# Mutating a nanobody against a bacterial cytoplasmic protein

Target, a bacterial cytoplasmic protein or one domain of it: MTNDPLSPDHGFMLDLVHTRMPFGRYAGRRLIDLPEPYLVWFAGQGFPEGRLGRMLQSVYEIKVNGLEHLLEPLRNVKKE

Starting nanobody (VHH): QVQLQESGGGLVQAGGSLRLSCAASGTISSGETWGWYRQAPGKEREFVAAISLGPLASYADSVKGRFTISRDNAKNTVYLQMNSLKPEDTAVYYCAVLQYIRSRDKLKVYWGQGTQVTVSS

This is the structural model for those sequences.
Amino acid sequence: MTNDPLSPDHGFMLDLVHTRMPFGRYAGRRLIDLPEPYLVWFAGQGFPEGRLGRMLQSVYEIKVNGLEHLLEPLRNVKKE
Amino acid sequence: QVQLQESGGGLVQAGGSLRLSCAASGTISSGETWGWYRQAPGKEREFVAAISLGPLASYADSVKGRFTISRDNAKNTVYLQMNSLKPEDTAVYYCAVLQYIRSRDKLKVYWGQGTQVTVSS
Repeated sequence: MTNDPLSPDHGFMLDLVHTRMPFGRYAGRRLIDLPEPYLVWFAGQGFPEGRLGRMLQSVYEIKVNGLEHLLEPLRNVKKE
Repeated sequence: QVQLQESGGGLVQAGGSLRLSCAASGTISSGETWGWYRQAPGKEREFVAAISLGPLASYADSVKGRFTISRDNAKNTVYLQMNSLKPEDTAVYYCAVLQYIRSRDKLKVYWGQGTQVTVSS
């Protein structure tokens, strides 16, 4: 939860767009740029626990619904 | 729960204009990302426009300069202003929203039912 009373709550969405995979074949790649087959593999075996897993699940759902273009406006927003 | 209701579709002559609306029920913060997709008969659904963080917008190349997405936070509504319409813009236009669900710390996807736009030559 953000404590900034003047800012909209975009924390999860910005984290989703800017977080990079911390391990595995695609370590260092933005989560939103992971190949869909890799995310399908996680869906089959289970996503990691915690916030990373919730972000990966969200990216998976965005990609399988064909909605990744909705994230393009946020790609270049600086995270403070 | 969020429900999306599109409106503003119809029949228009080439070169004309239409304004689509997508109104959301329930509480939607200014942080959600909204977009428009369209699907013509026999074709796959394609991206048209997205808006996030208020003024931040993105457009498909085929509509850039002709279409403008905008948002009225007070009305929980997103608009698509379509100018200089062409027959190839004929499609069902769908609104979509990515909503952050705080209790689950995840995004959820919502789609509208679609509104038909027909551009006659």

The site was mostly helical. Target L67, L70, P73 and L74 formed a hydrophobic stretch facing the nanobody's CDR1, CDR2 and framework, while CDR3 reached target F12, M13 and I62 and the charged D9 and R54.

All structures and changes in binding here came from a computer model's assessment of predicted interfaces, with nothing measured. Each design was built on and compared with the baseline, the best sequence up to that point. Numbering is sequential along each chain rather than by an antibody scheme, and residues belong to the nanobody unless marked as the target's.

## L53Y/R104L

L53 in CDR2 lay against target H10, L74 and V77, and R104 in CDR3 only grazed target R54. Replacing both was predicted to be harmless but no help, so the baseline stayed. Y53 kept target H10 and L74 but lost V77, and L104 remained peripheral. Neither reached new surface, which may explain the tie.

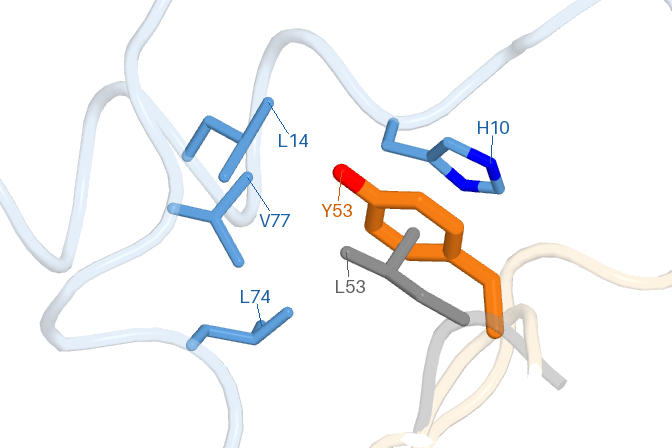
L53Y beside target H10, L14, L74 and V77, with the old side chain in gray, the new one in orange and target residues in blue. In every panel, a dashed line is a polar contact in that particular model; some don't hold up in repeat predictions, and the text doesn't count them.

## L53W

The same leucine, between target H10, L74 and V77, became tryptophan. This was predicted to stabilize the complex, and the design became the baseline. W53 gave up target V77 but kept H10 and L74, added M13 and L14, and hydrogen-bonded to H10. The broad indole probably covered hydrophobic surface that leucine and tyrosine had not reached.

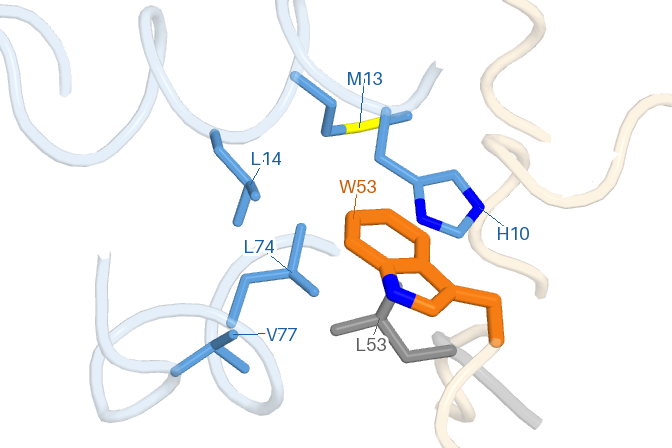
L53W with target H10, M13, L14, L74 and V77.

## P55G

P55 in CDR2 had no lasting contact with the target. Predicted binding was about the same with glycine, which was not kept. G55 also stayed clear of the target, and the loop apparently did not need proline's rigidity.

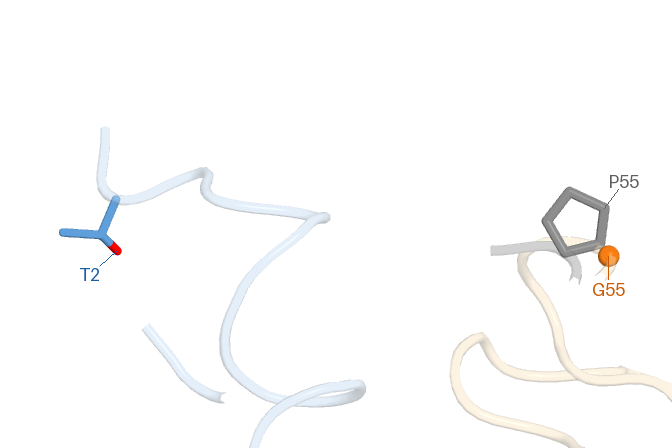
P55G with target T2.

## T33I/D105G

T33 in CDR1 rested on target L70. D105 in CDR3 touched target F12, formed salt bridges with target R51 and R54, and made a backbone hydrogen bond to the latter. The pair of mutations was computed to be favorable and was carried forward.

I33 spanned target L70 and L74, a natural match for a hydrophobic side chain. G105 lost the salt bridges, but Y100 gained hydrogen bonds to target R54 and the D9 backbone, and I101 reached target L6. Better packing at 33 or a resettled CDR3 could have been responsible, as neither mutation was tried alone.

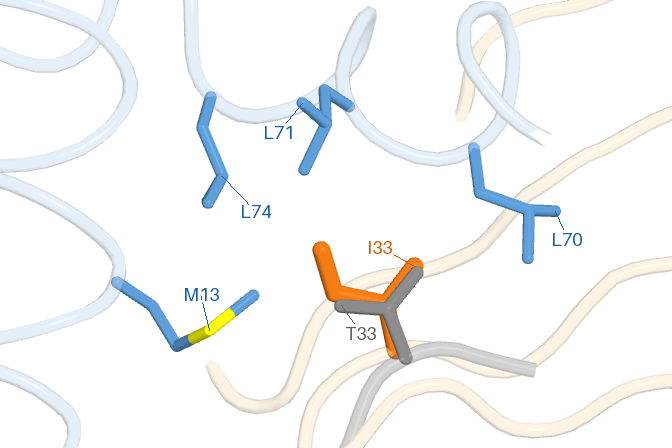
T33I with target M13, L70, L71 and L74.

## T27L/A50Y/Y100E

T27 in CDR1 had no steady contact, and A50 in CDR2 sat against target L70 and P73. Y100 in CDR3 covered target D9, F12 and M13 and hydrogen-bonded to D9 and R54. This design ranked far worse and was dropped.

The model could not place the nanobody reliably, so there were no new contacts to read. Tyrosine may have been too bulky at 50, and glutamate at 100 would have traded aromatic packing for a negative charge near target D9.

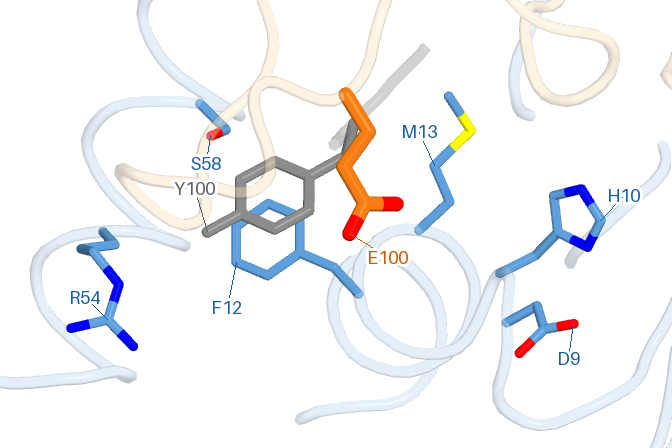
Y100E with target D9, H10, F12, M13, R54 and S58.

## G35A

G35 in CDR1 just brushed target L70. Adding a methyl group was predicted to be harmful, and glycine stayed. A35 did pack against target L70, but L98 lost target L71 and Y100 lost both its hydrogen bonds. The methyl may have nudged the surfaces out of fit, costing more than the new contacts gave.

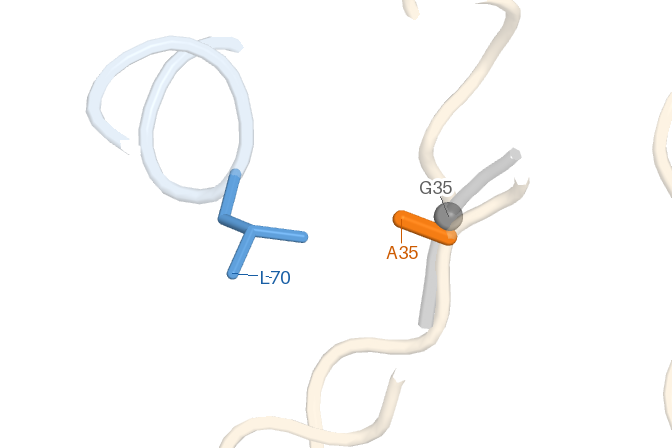
G35A with target L70.

## G35Y

The same glycine at the edge of target L70 became tyrosine. The design ranked about level with the baseline and was not adopted.

Y35 packed on target L70 and hydrogen-bonded to its backbone, and the nanobody moved. S30 gained target P8 and D9, while I33 lost target L70 and Y37 lost target G66 and L67. Where alanine seemed to disturb the existing fit, tyrosine apparently produced a different one of similar quality.

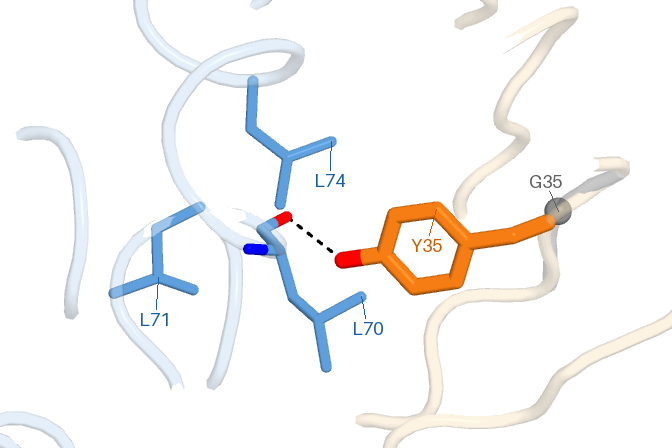
G35Y with target L70, L71 and L74, the old nanobody laid onto the new pose.

## A50G/W53Q

A50 touched target L70 and P73, and W53 covered target H10, M13, L14 and L74. Predicted binding was weaker with both replaced, so the baseline held. G50 hardly reached target L70, Q53 made no steady contact, and I33 lost target L74. The combined loss of hydrophobic packing was the likely cause, though each mutation's share was unknown.

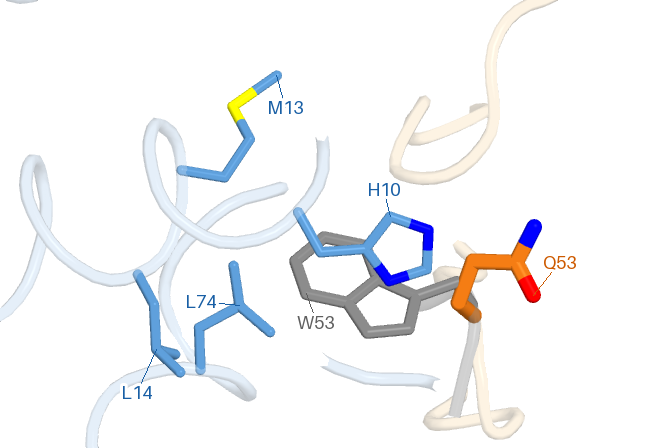
W53Q with target H10, M13, L14 and L74.

## S52N/R102Y/V109L

S52 in CDR2 skimmed target P73 and L74. In CDR3, R102 formed a salt bridge with target D9, and V109 touched target N65 and L67. Together the mutations were computed to be unfavorable and were discarded.

N52 packed on target L74, and L109 added target E61 and I62. However, Y102 could not form the salt bridge, Y100 lost its hydrogen bonds, and I101 left target L6. Loosening this part of CDR3 may have outweighed the added packing.

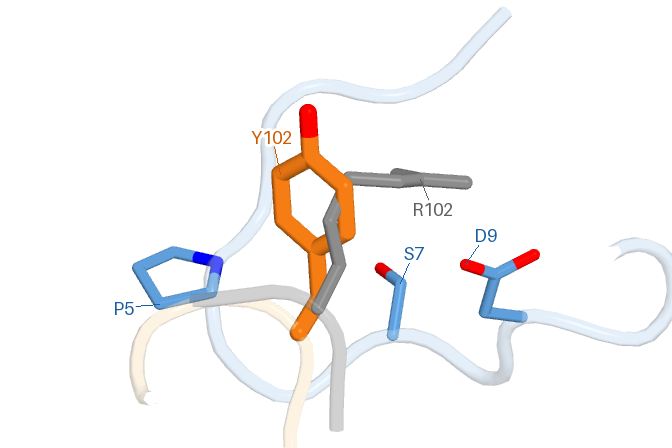
R102Y with target P5, S7 and D9.

## E32R/S103M

E32 in CDR1 lay against target P8, and S103 in CDR3 touched target P5 and hydrogen-bonded to its backbone. The mutations were predicted to destabilize the complex and were not kept. Neither longer side chain found a steady partner, and Y100 lost its bond to target R54. The design probably suffered from giving up contacts near the target's N-terminus without replacing them.

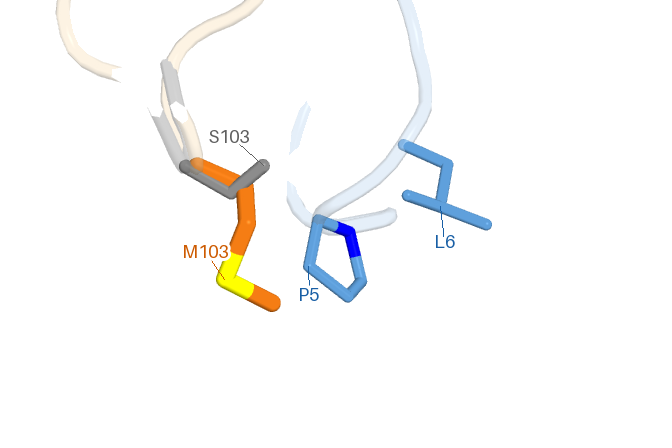
S103M with target P5 and L6.

## A50V/S58I/A96Y

In CDR2, A50 met target L70 and P73, and S58 met target E72 and P73. A96, at the base of CDR3, grazed target L67 and L70. Enlarging all three ranked worse, leaving the baseline in place.

I58 reached target P73, L74 and V77, and Y96 packed on target L70. But the pose shifted, V50 was left barely in contact, and I33 and Y37 lost the same contacts as with G35Y. The extra bulk may have pushed the nanobody off its seat.

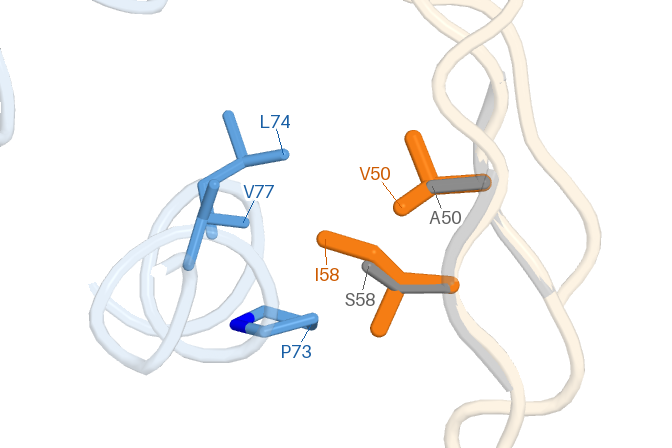
S58I and A50V with target P73, L74 and V77, the old nanobody laid onto the new pose.

## A57T

A57 in CDR2 was only marginally in contact with target P73. Threonine was computed to be neutral, and the baseline was unchanged. T57 was just as marginal, which probably explained the tie. Elsewhere L56 gained target P73, while L98 lost target L71 and R102 lost its salt bridge.

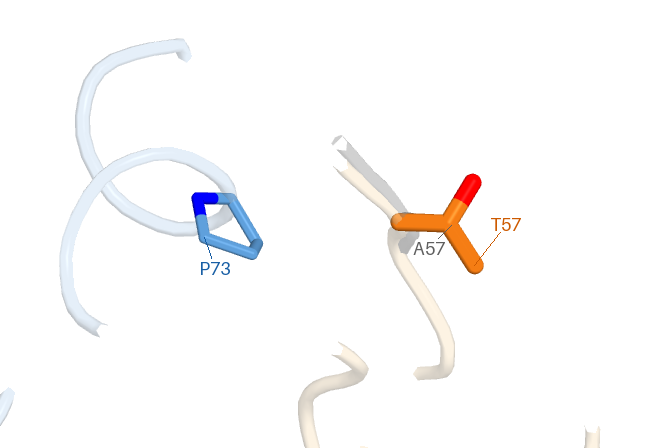
A57T with target P73.

## L56D/A57T

L56 in CDR2 lightly touched target P73 and V77, and A57 skimmed target P73. Predicted binding was stronger with this pair, which joined the baseline.

D56 sat more firmly against target P73 and V77, while T57 stayed peripheral. Since A57T alone had been neutral, the gain probably came from L56D, alone or in combination. Aspartate made no salt bridge and is an unusual partner for these hydrophobic residues, so the contacts only partly explained the result.

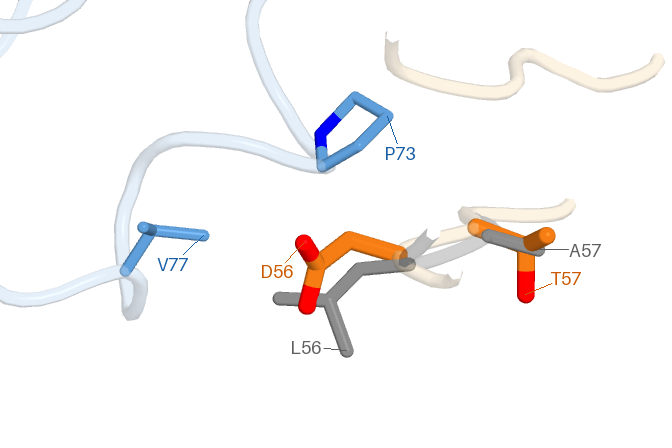
L56D and A57T with target P73 and V77.

## K106R/L107V/V109G

In CDR3, K106 grazed target Q57, L107 lay on target M13, S58 and I62, and V109 touched target N65 and L67. The set was predicted to be helpful and became the baseline.

R106 packed along target R54 and Q57 and hydrogen-bonded to Q57. V107 added target F12 and a backbone hydrogen bond to target S58. G109 gave up most of its contact, but W111 gained a hydrogen bond to the target N65 backbone and G105 one to target R54. Y100 lost target M13 and its backbone bond to target D9. Smaller residues at 107 and 109 may have let the loop lie closer to the helix, though no mutation was isolated.

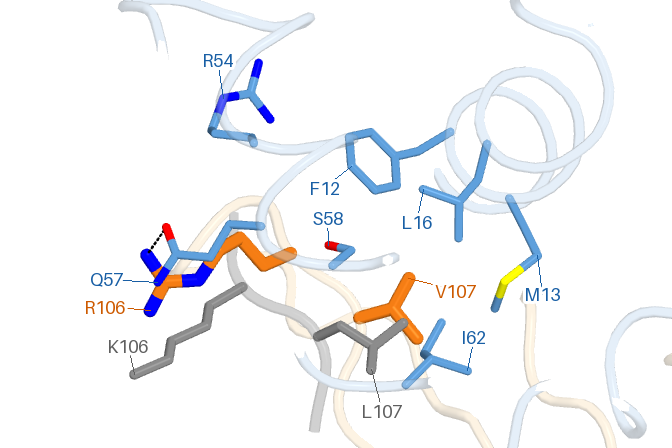
L107V and K106R with target F12, M13, L16, R54, Q57, S58 and I62.

## G35F/D56E

G35 still brushed target L70, and D56 rested on target P73 and V77. Predicted binding was far weaker after these mutations, and both were rejected.

F35 packed on target L70 and L74, and E56 touched target L14 and V77. The pose shifted much as with G35Y, again costing I33 and Y37 their contacts around target L67 and L70. Phenylalanine lacks the hydroxyl that may have compensated in Y35, but D56E could also have contributed.

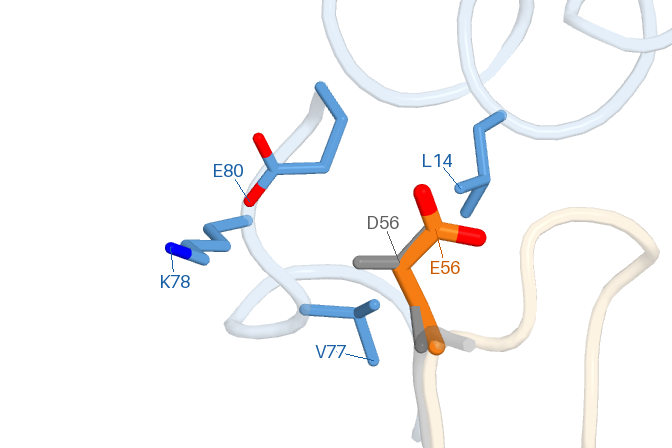
D56E with target L14, V77, K78 and E80, the old nanobody laid onto the new pose.

## S58Y/K108S

S58 touched target E72 and P73, while K108 in CDR3 had no regular partner. The pair was predicted to be harmless, without benefit, and was left out. Y58 met the same target residues as serine, and S108 met none. R106 exchanged its hydrogen bond to target Q57 for a salt bridge with target E61, one of several shifts that apparently balanced out.

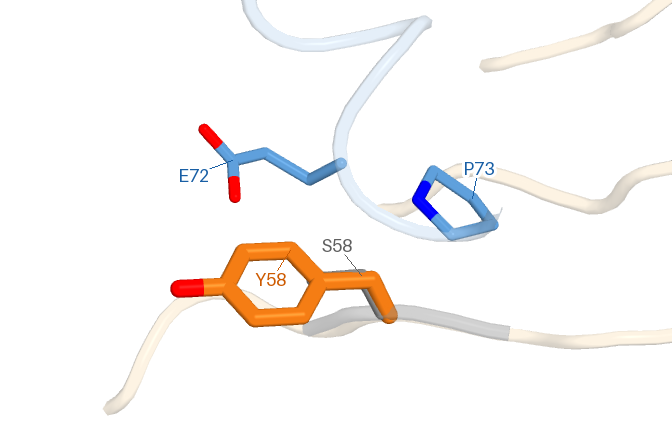
S58Y with target E72 and P73.

## G31S/W53L/R106L

G31 in CDR1 skimmed target D9, H10 and M13. W53 covered target H10, M13, L14 and L74, and R106 lay along target R54 and Q57, hydrogen-bonding to the latter. The design ranked about the same, so the baseline was retained.

S31 barely met target M13, L53 had no steady contact, and L106 kept the packing without the hydrogen bond. G109 gained a backbone hydrogen bond to target N65. These contacts did not explain why losing tryptophan cost so little, but neither W53 nor R106 appeared indispensable in this background.

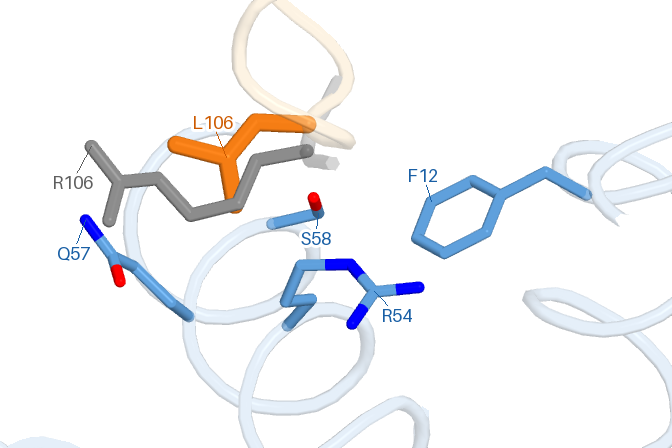
R106L with target F12, R54, Q57 and S58.

## G31D/L98N

G31 lay at the edge of target D9, H10 and M13, and L98 in CDR3 nestled among target I62, L67, L70 and L71. The mutations were computed to be unfavorable and were dropped.

N98 hydrogen-bonded to the target L67 backbone but packed only on target I62 and L70. D31 sat against target D9 and H10. A polar amide in a hydrophobic cluster and an acid beside another acid were both plausible costs.

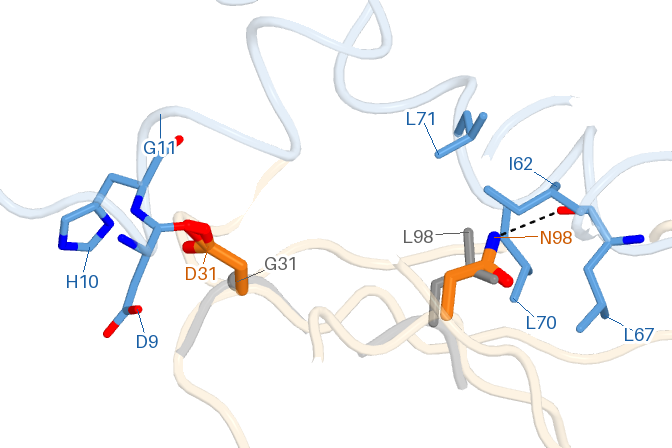
L98N and G31D with target D9, H10, G11, I62, L67, L70 and L71.

## The resulting nanobody

The best design overall carried T33I/L53W/L56D/A57T/D105G/K106R/L107V/V109G. It ranked far better than the start, with a confidently predicted interface.

Its sequence: QVQLQESGGGLVQAGGSLRLSCAASGTISSGEIWGWYRQAPGKEREFVAAISWGPDTSYADSVKGRFTISRDNAKNTVYLQMNSLKPEDTAVYYCAVLQYIRSRGRVKGYWGQGTQVTVSS

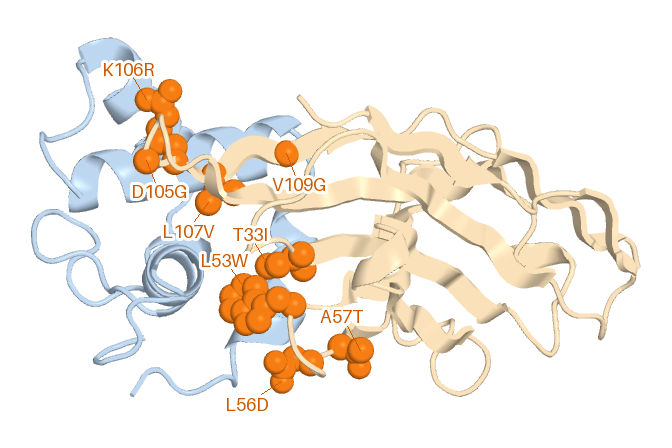
The whole final complex, with the target in pale blue, the nanobody in pale orange and side chains that differ from the start as orange spheres.

## What this target wants from a binder

The predictions favored hydrophobic cover for the target surface from I62 to L74, supplied by I33, Y37, A50, L98 and W111. Tryptophan at 53 extended that cover to target M13 and L14, although its advantage over leucine was clear only in the early background. Aspartate was preferred to leucine at 56, beside target P73 and V77.

In CDR3, the favored arrangement placed aromatic Y100 on target F12, positive R102 at target D9 and compact V107 among target F12, M13, S58 and I62. Glycines at 105 and 109 and arginine at 106 accompanied it, though each arrived with other mutations.

The predictions argued against added bulk near target L70: no replacement for G35 helped, and every design that changed A50 ranked worse. Designs with polar residues at 53, 98 or 100 also fell behind, always alongside other changes. New contacts brought no predicted gain when they displaced I33 and Y37 from the target's hydrophobic stretch.